# Tuning a minibinder against a peptidyl-prolyl isomerase

The target was a peptidyl-prolyl cis-trans isomerase from Myxococcota, and the starting design an 87-residue minibinder. All structures and binding outcomes here were computed, and none came from an assay.

Target: MSQSIAEGMVVGYRFTMIRREDGEELGGSPDGETDFYLHGAENIPPGLEAGLEGHKVGDKFQIDVDAAEGFGDRQDIEPIQVERSQFGEGDELEVGASVVAESDDGEPFLLFVVDFDDDKVVLDPNHPLAGVDLRFDVEVVSVRDATESEREHGHPHEGHHHHDH

Starting design: MSKEERELMWEFLSLFQRILKKDKGYSPPFMSWRYLKIINEYQKAIAKAKELRVRVRTPKEGDEPVDPREYEELEILARRLEELKKQ

Structure prediction before any mutation:
């Protein structure tokens, strides 16, 4: 019998992530690669995890994930403008890129680029996908019990190792 | 934010951002949702400040693969941040 996805299992799957509003493909598993997560350990958005529950290897299906169960609702926070000169001349800026910054009080922030020109860069603490309703087209590739180490660390061994001698 | 929390957040965000850049930024399976949740909770109170001004800290550009021990370090930092938040 094949195992059904449940808490404490490492799941290998492939996915395509789509914006439901307009059908735009936003990202997904690289060609030929499987992504892994530990079910029940908050590795992936809660709506995606809920939709995967109970499925088995070989299942192919769609999961609709509202923003609240995805990357979160959008917070009403004013964008932050900085001088373009704060970025190195060789840096490639693109919308959606992450930036670590420091407030005047020394507080660290993870921010995202939402716009830029030759003089200014506009940064936003909201994740680029905050407020976005999503659809995931998924295929379950593998399901196994997590090891004791994986449960203790809260993430799977696969997909994070480059070489483990 | 306490001094201890600030130091931990600096270490956590620096490591998290480096991992994000190598994972093309938006891949849900590689980017732990729990880590985003921790970041959001810390930043929610700070980001509400009117006219927030910031200085960008450019991370070291890394073409090197992410070392598995760096994932373990990220989890350790995350747990410490969660513990401090409960106080």

The binder's first helix laid M9, W10, L13 and F16 across a hydrophobic patch formed by target V100, P108, F109 and L110. Its short strand paired with the target's backbone from V100 to D104, while R55 and R57 formed salt bridges to target E102. The second helix began with W33 against target E42, I44, P45 and P46, and the third reached target E152 and H153. This was the first working design.

## Trial 1: R6Q

R6Q left predicted binding about the same. In the first helix, arginine had hydrogen-bonded to the backbone of target G106. Glutamine bonded to neighbouring D105 instead, apparently an even exchange. The mutation was not kept.

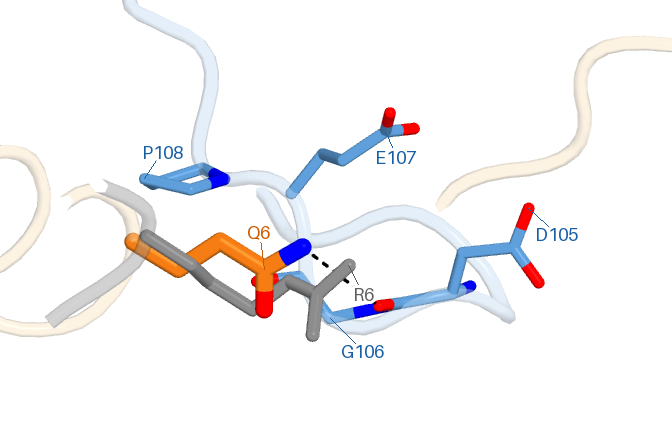
R6Q beside target D105 to P108, with the old side chain gray, the new one orange and target residues blue. Dashes in these pictures mark polar contacts in a single prediction; only those that persist from model to model count as bonds in the text.

## Trial 2: Y26K

With Y26K, the modelled interaction was essentially unchanged, and tyrosine stayed. Its ring had rested on target G96 and P128, whereas lysine only grazed target P30 and E33 as the binder repositioned. Those ring contacts seemed dispensable.

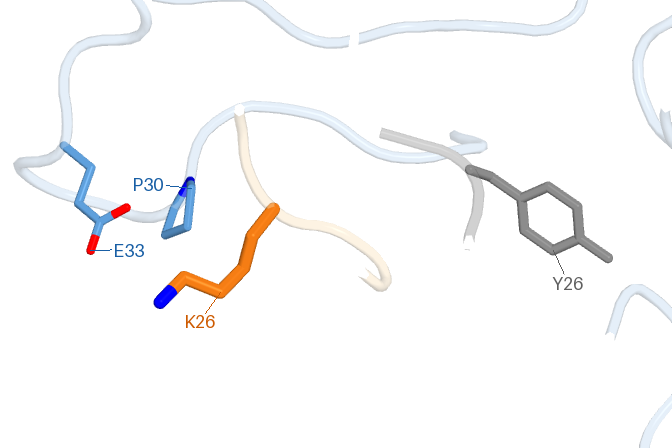
Y26K near target P30 and E33, with the old binder superposed on the new pose.

## Trial 3: Q43W

Q43W gave a comparable predicted binder and was set aside. This second-helix glutamine had hydrogen-bonded to the backbone of target L110. In an altered pose, tryptophan lay against target I77, F109 and P125, where extra hydrophobic contact may have offset the lost bond.

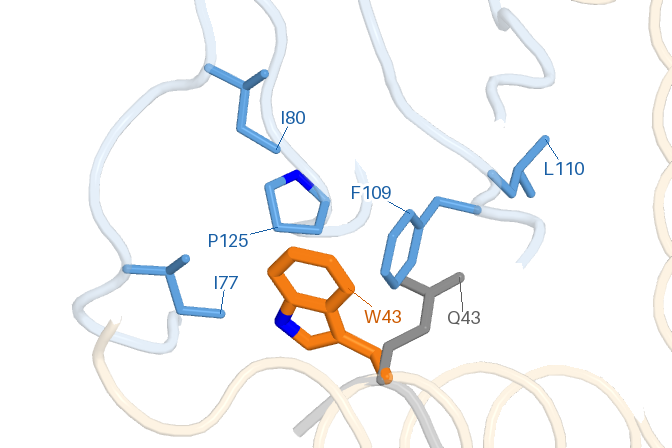
Q43W among target I77, F109, L110 and P125.

## Trial 4: Y26S

Y26S made no real difference to predicted binding and was not adopted. The binder loop gave up its ring contacts, while the small, polar serine touched target P30 and hydrogen-bonded to D35.

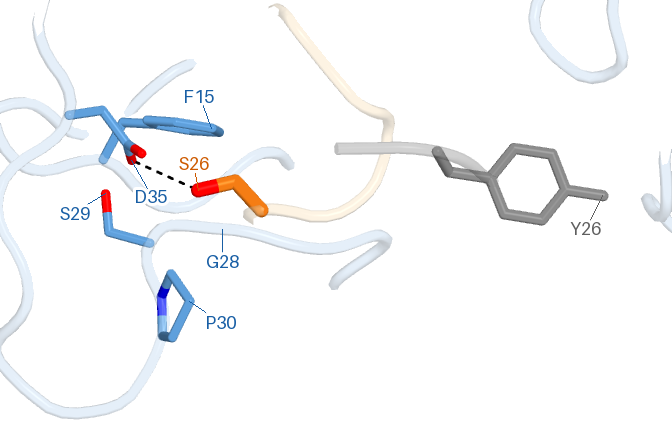
Y26S near target P30 and D35, with the old binder superposed on the new pose.

## Trial 5: F16L, K21G and R53V

Together, F16L, K21G and R53V made a far poorer predicted binder and were discarded. Leucine hardly reached target L110, which phenylalanine had covered, and V53 still touched target D104 but lacked the backbone hydrogen bond. Glycine cost only a glancing contact with target S98, though it may have loosened the first helix. The binder also moved, and its R34 lost hold of target E42. No single mutation could be blamed.

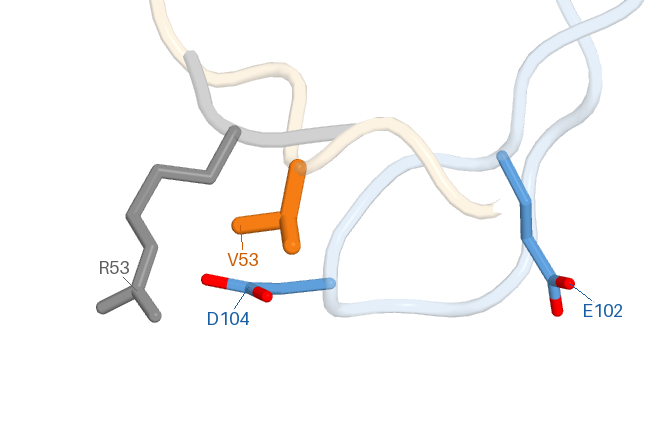
R53V beside target E102 and D104.

## Trial 6: A47M

After A47M, predicted affinity stayed roughly level, so alanine remained. The longer side chain reached from the second helix onto target I77, F109 and P125, a surface alanine had only skimmed. The contacts did not explain why this brought no gain.

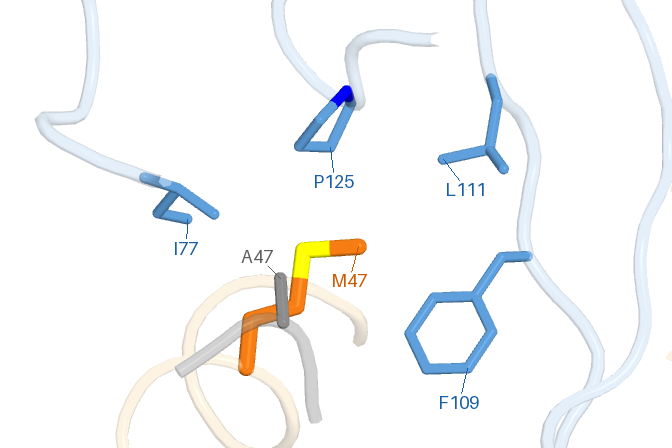
A47M with target I77, F109, L111 and P125.

## Trial 7: Y26S, A47F and E75H

The combination of Y26S, A47F and E75H was expected to bind about as well as the working design, which was retained. F47 spread across target I77, I80, F109, L111 and P125, but binder L52 lost target I80, perhaps cancelling the benefit. S26 now met target F15, and position 75 traded target H153 for H155.

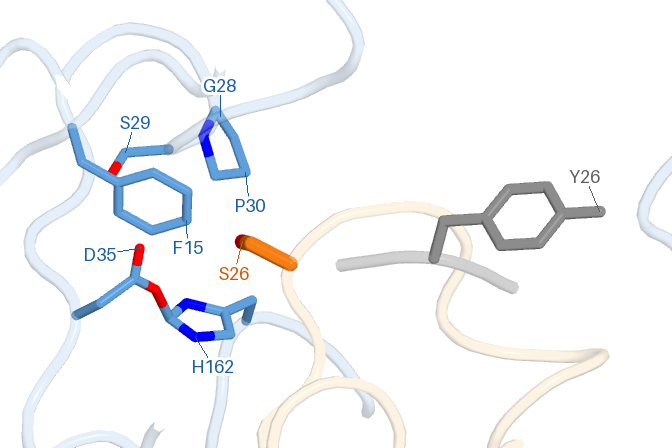
Y26S near target F15, P30 and D35, with the old binder superposed on the new pose.

## Trial 8: M1Y, Y26F and Y71H

M1Y, Y26F and Y71H left the modelled interaction much as it was, and none was kept. Y1 added a hydrogen bond to the backbone of target P108, and the ring at 26, now without its hydroxyl, moved to target M17, L26 and G27. Position 71 lost a faint contact with target H155.

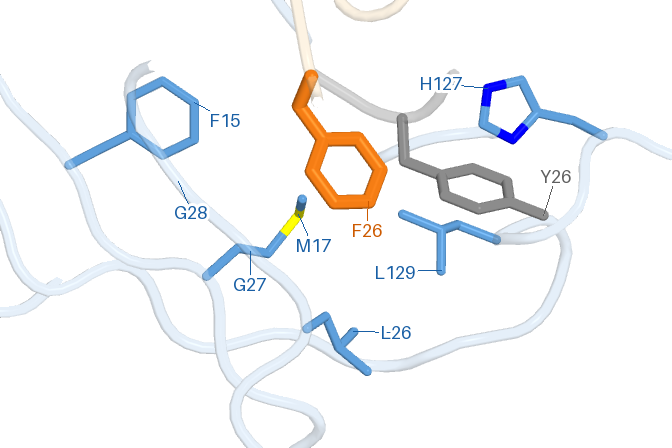
Y26F beside target M17, L26 and G27.

## Trial 9: P29I, V54K and E61D

With P29I, V54K and E61D, the design was expected to be a much weaker binder and was dropped. It could not be placed reliably on the target, so its contacts were unknown. Previously, P29 had sat against target F15 and D35, V54 had nestled against target I80, A101 and E102, and E61 had made no lasting contact. A charge at the largely hydrophobic site of V54 was a plausible cause, as was losing proline's rigidity.

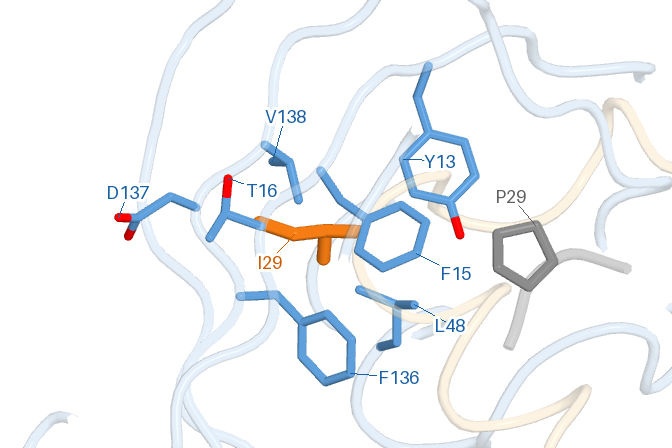
P29I near target Y13, F15 and F136, with the variant superposed on the earlier design's pose.

## Trial 10: K21F, R55I and V66I

Predicted binding held steady with K21F, R55I and V66I, so the working design stood. Neither F21 nor I66 engaged the target. Position 55 lost its salt bridge and switched backbone partner from target E102 to V100. As the strand slid, binder R53 took up a salt bridge to E102, which may have compensated.

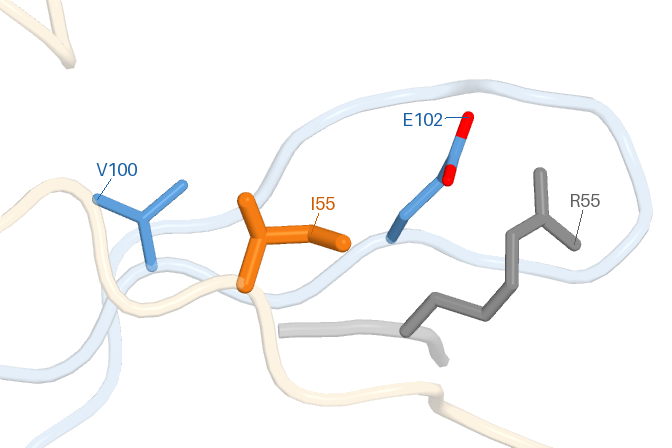
R55I with target V100 and E102, the old binder superposed on the new pose.

## Trial 11: V66P, Y71H and R79M

V66P, Y71H and R79M produced a similar predicted binder and were not carried forward. In a changed pose, H71 touched target H160, and methionine exchanged arginine's hydrogen bond to the backbone of target E152 for contact with H153. Position 66 stayed clear of the interface.

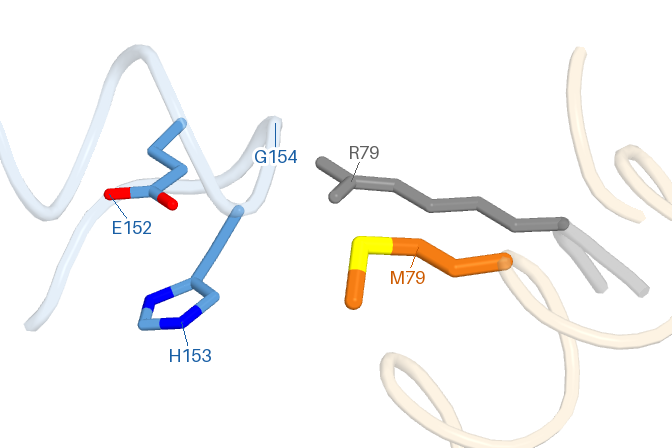
R79M beside target E152, H153 and G154.

## Trial 12: R34K

R34K had little effect on modelled affinity, and arginine stayed. Lysine preserved the positive charge beside target E42, but the backbone hydrogen bond disappeared. Binder F30 gained contacts with target F15, P45 and L48, possibly balancing that loss.

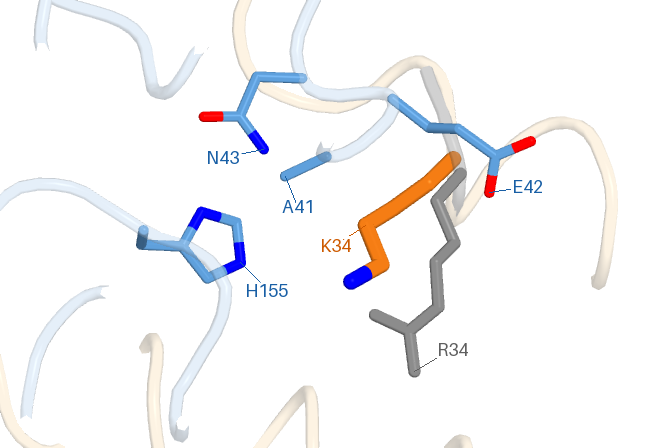
R34K near target A41, E42 and N43.

## Trial 13: P68F

The modelled interaction was about as strong with P68F, which was not kept. Phenylalanine reached from the third helix to target H157, where proline had made no regular contact. This histidine-rich tail may be too flexible to reward an added ring.

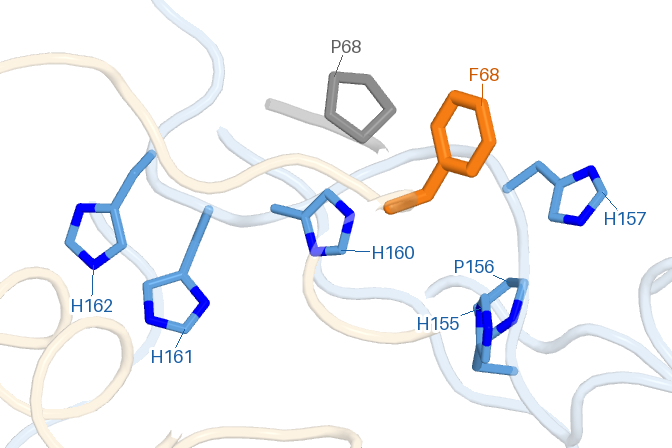
P68F with target H155, P156, H157 and H160.

## Trial 14: K21R, V54A and R57L

With K21R, V54A and R57L, the modelled interaction got much weaker, and all were rejected. In the altered pose, alanine lost valine's contact with target I80 and only brushed A101 and E102. L57 kept its backbone bond to target V100, but the salt bridges from both 55 and 57 to target E102 vanished. R21 lay off the interface. Poorer packing and lost charge pairing could each have contributed.

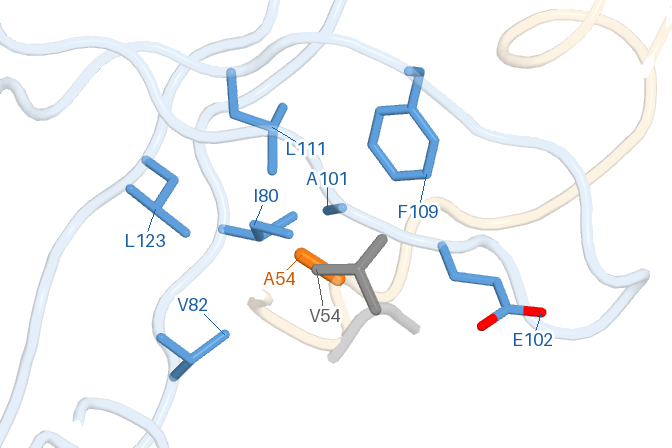
V54A among target I80, V82, A101 and E102.

## Trial 15: Q17H, L20Q and W33P

Q17H, L20Q and W33P yielded a better predicted binder, which became the working design. H17 kept glutamine's hydrogen bond to the backbone of target S98 and added one to its side chain. Q20 also bonded to that serine, which leucine had scarcely reached. P33 lost tryptophan's hydrogen bonds to target E42 and G70 but stayed against target I44, P45 and P46, and proline often suits the start of a helix.

The binder resettled, gaining a salt bridge from its K21 to target E92. The improvement could not be assigned to any one mutation.

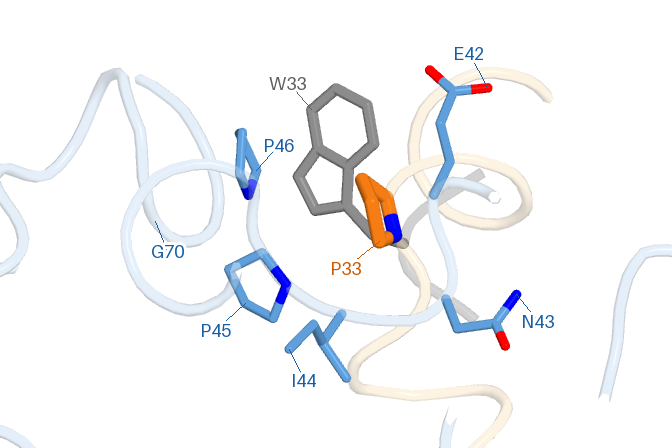
W33P beside target E42 to P46 and G70.

## Trial 16: L36R

Added to that working design, L36R made the modelled interaction stronger and was kept. The second-helix leucine had leaned on target H127. Arginine instead lay against target F71 and hydrogen-bonded to the backbone of G70. Its long chain and polar tip probably suited an aromatic ring with an available carbonyl beside it.

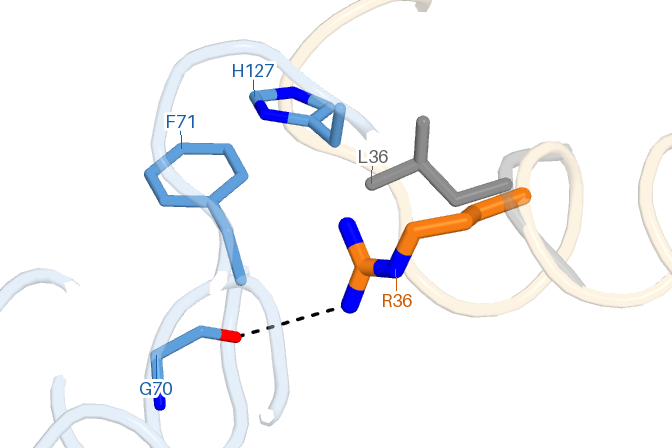
L36R with target G70, F71 and H127.

## What this target wants from a binder

The best predicted binder overall carried Q17H, L20Q, W33P and L36R.

Final design: MSKEERELMWEFLSLFHRIQKKDKGYSPPFMSPRYRKIINEYQKAIAKAKELRVRVRTPKEGDEPVDPREYEELEILARRLEELKKQ

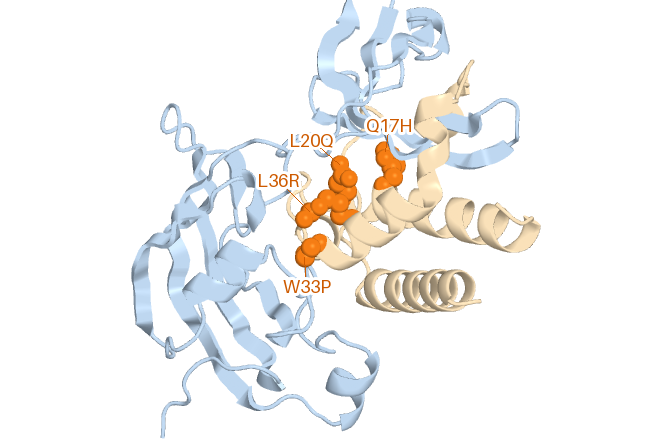
The final complex, with the target pale blue, the binder pale orange and side chains that differ from the start as orange spheres.

The predictions favored a first helix with hydrophobic residues at 9, 10, 13 and 16 over target V100 and P108 to L110, followed by hydrogen-bonding side chains at 17 and 20 facing target S98. That polar pair was tested only alongside proline at 33. Arginine at 36, reaching target G70 and F71, was the one gain traced to a single mutation.

They also favored a binder strand paired along target V100 to E102, with valine at 54 and an arginine within reach of E102. In the final design this strand had slid by two residues, placing V54 against target Q86, F87 and V99, and R57 against target D91.

The combinations to avoid included those that charged or shrank V54, or joined a smaller residue at 16 with glycine at 21 and valine at 53, although individual blame remained uncertain. Extra hydrophobic bulk at 43 or 47, and changes at 26 or along the third helix, brought no predicted advantage.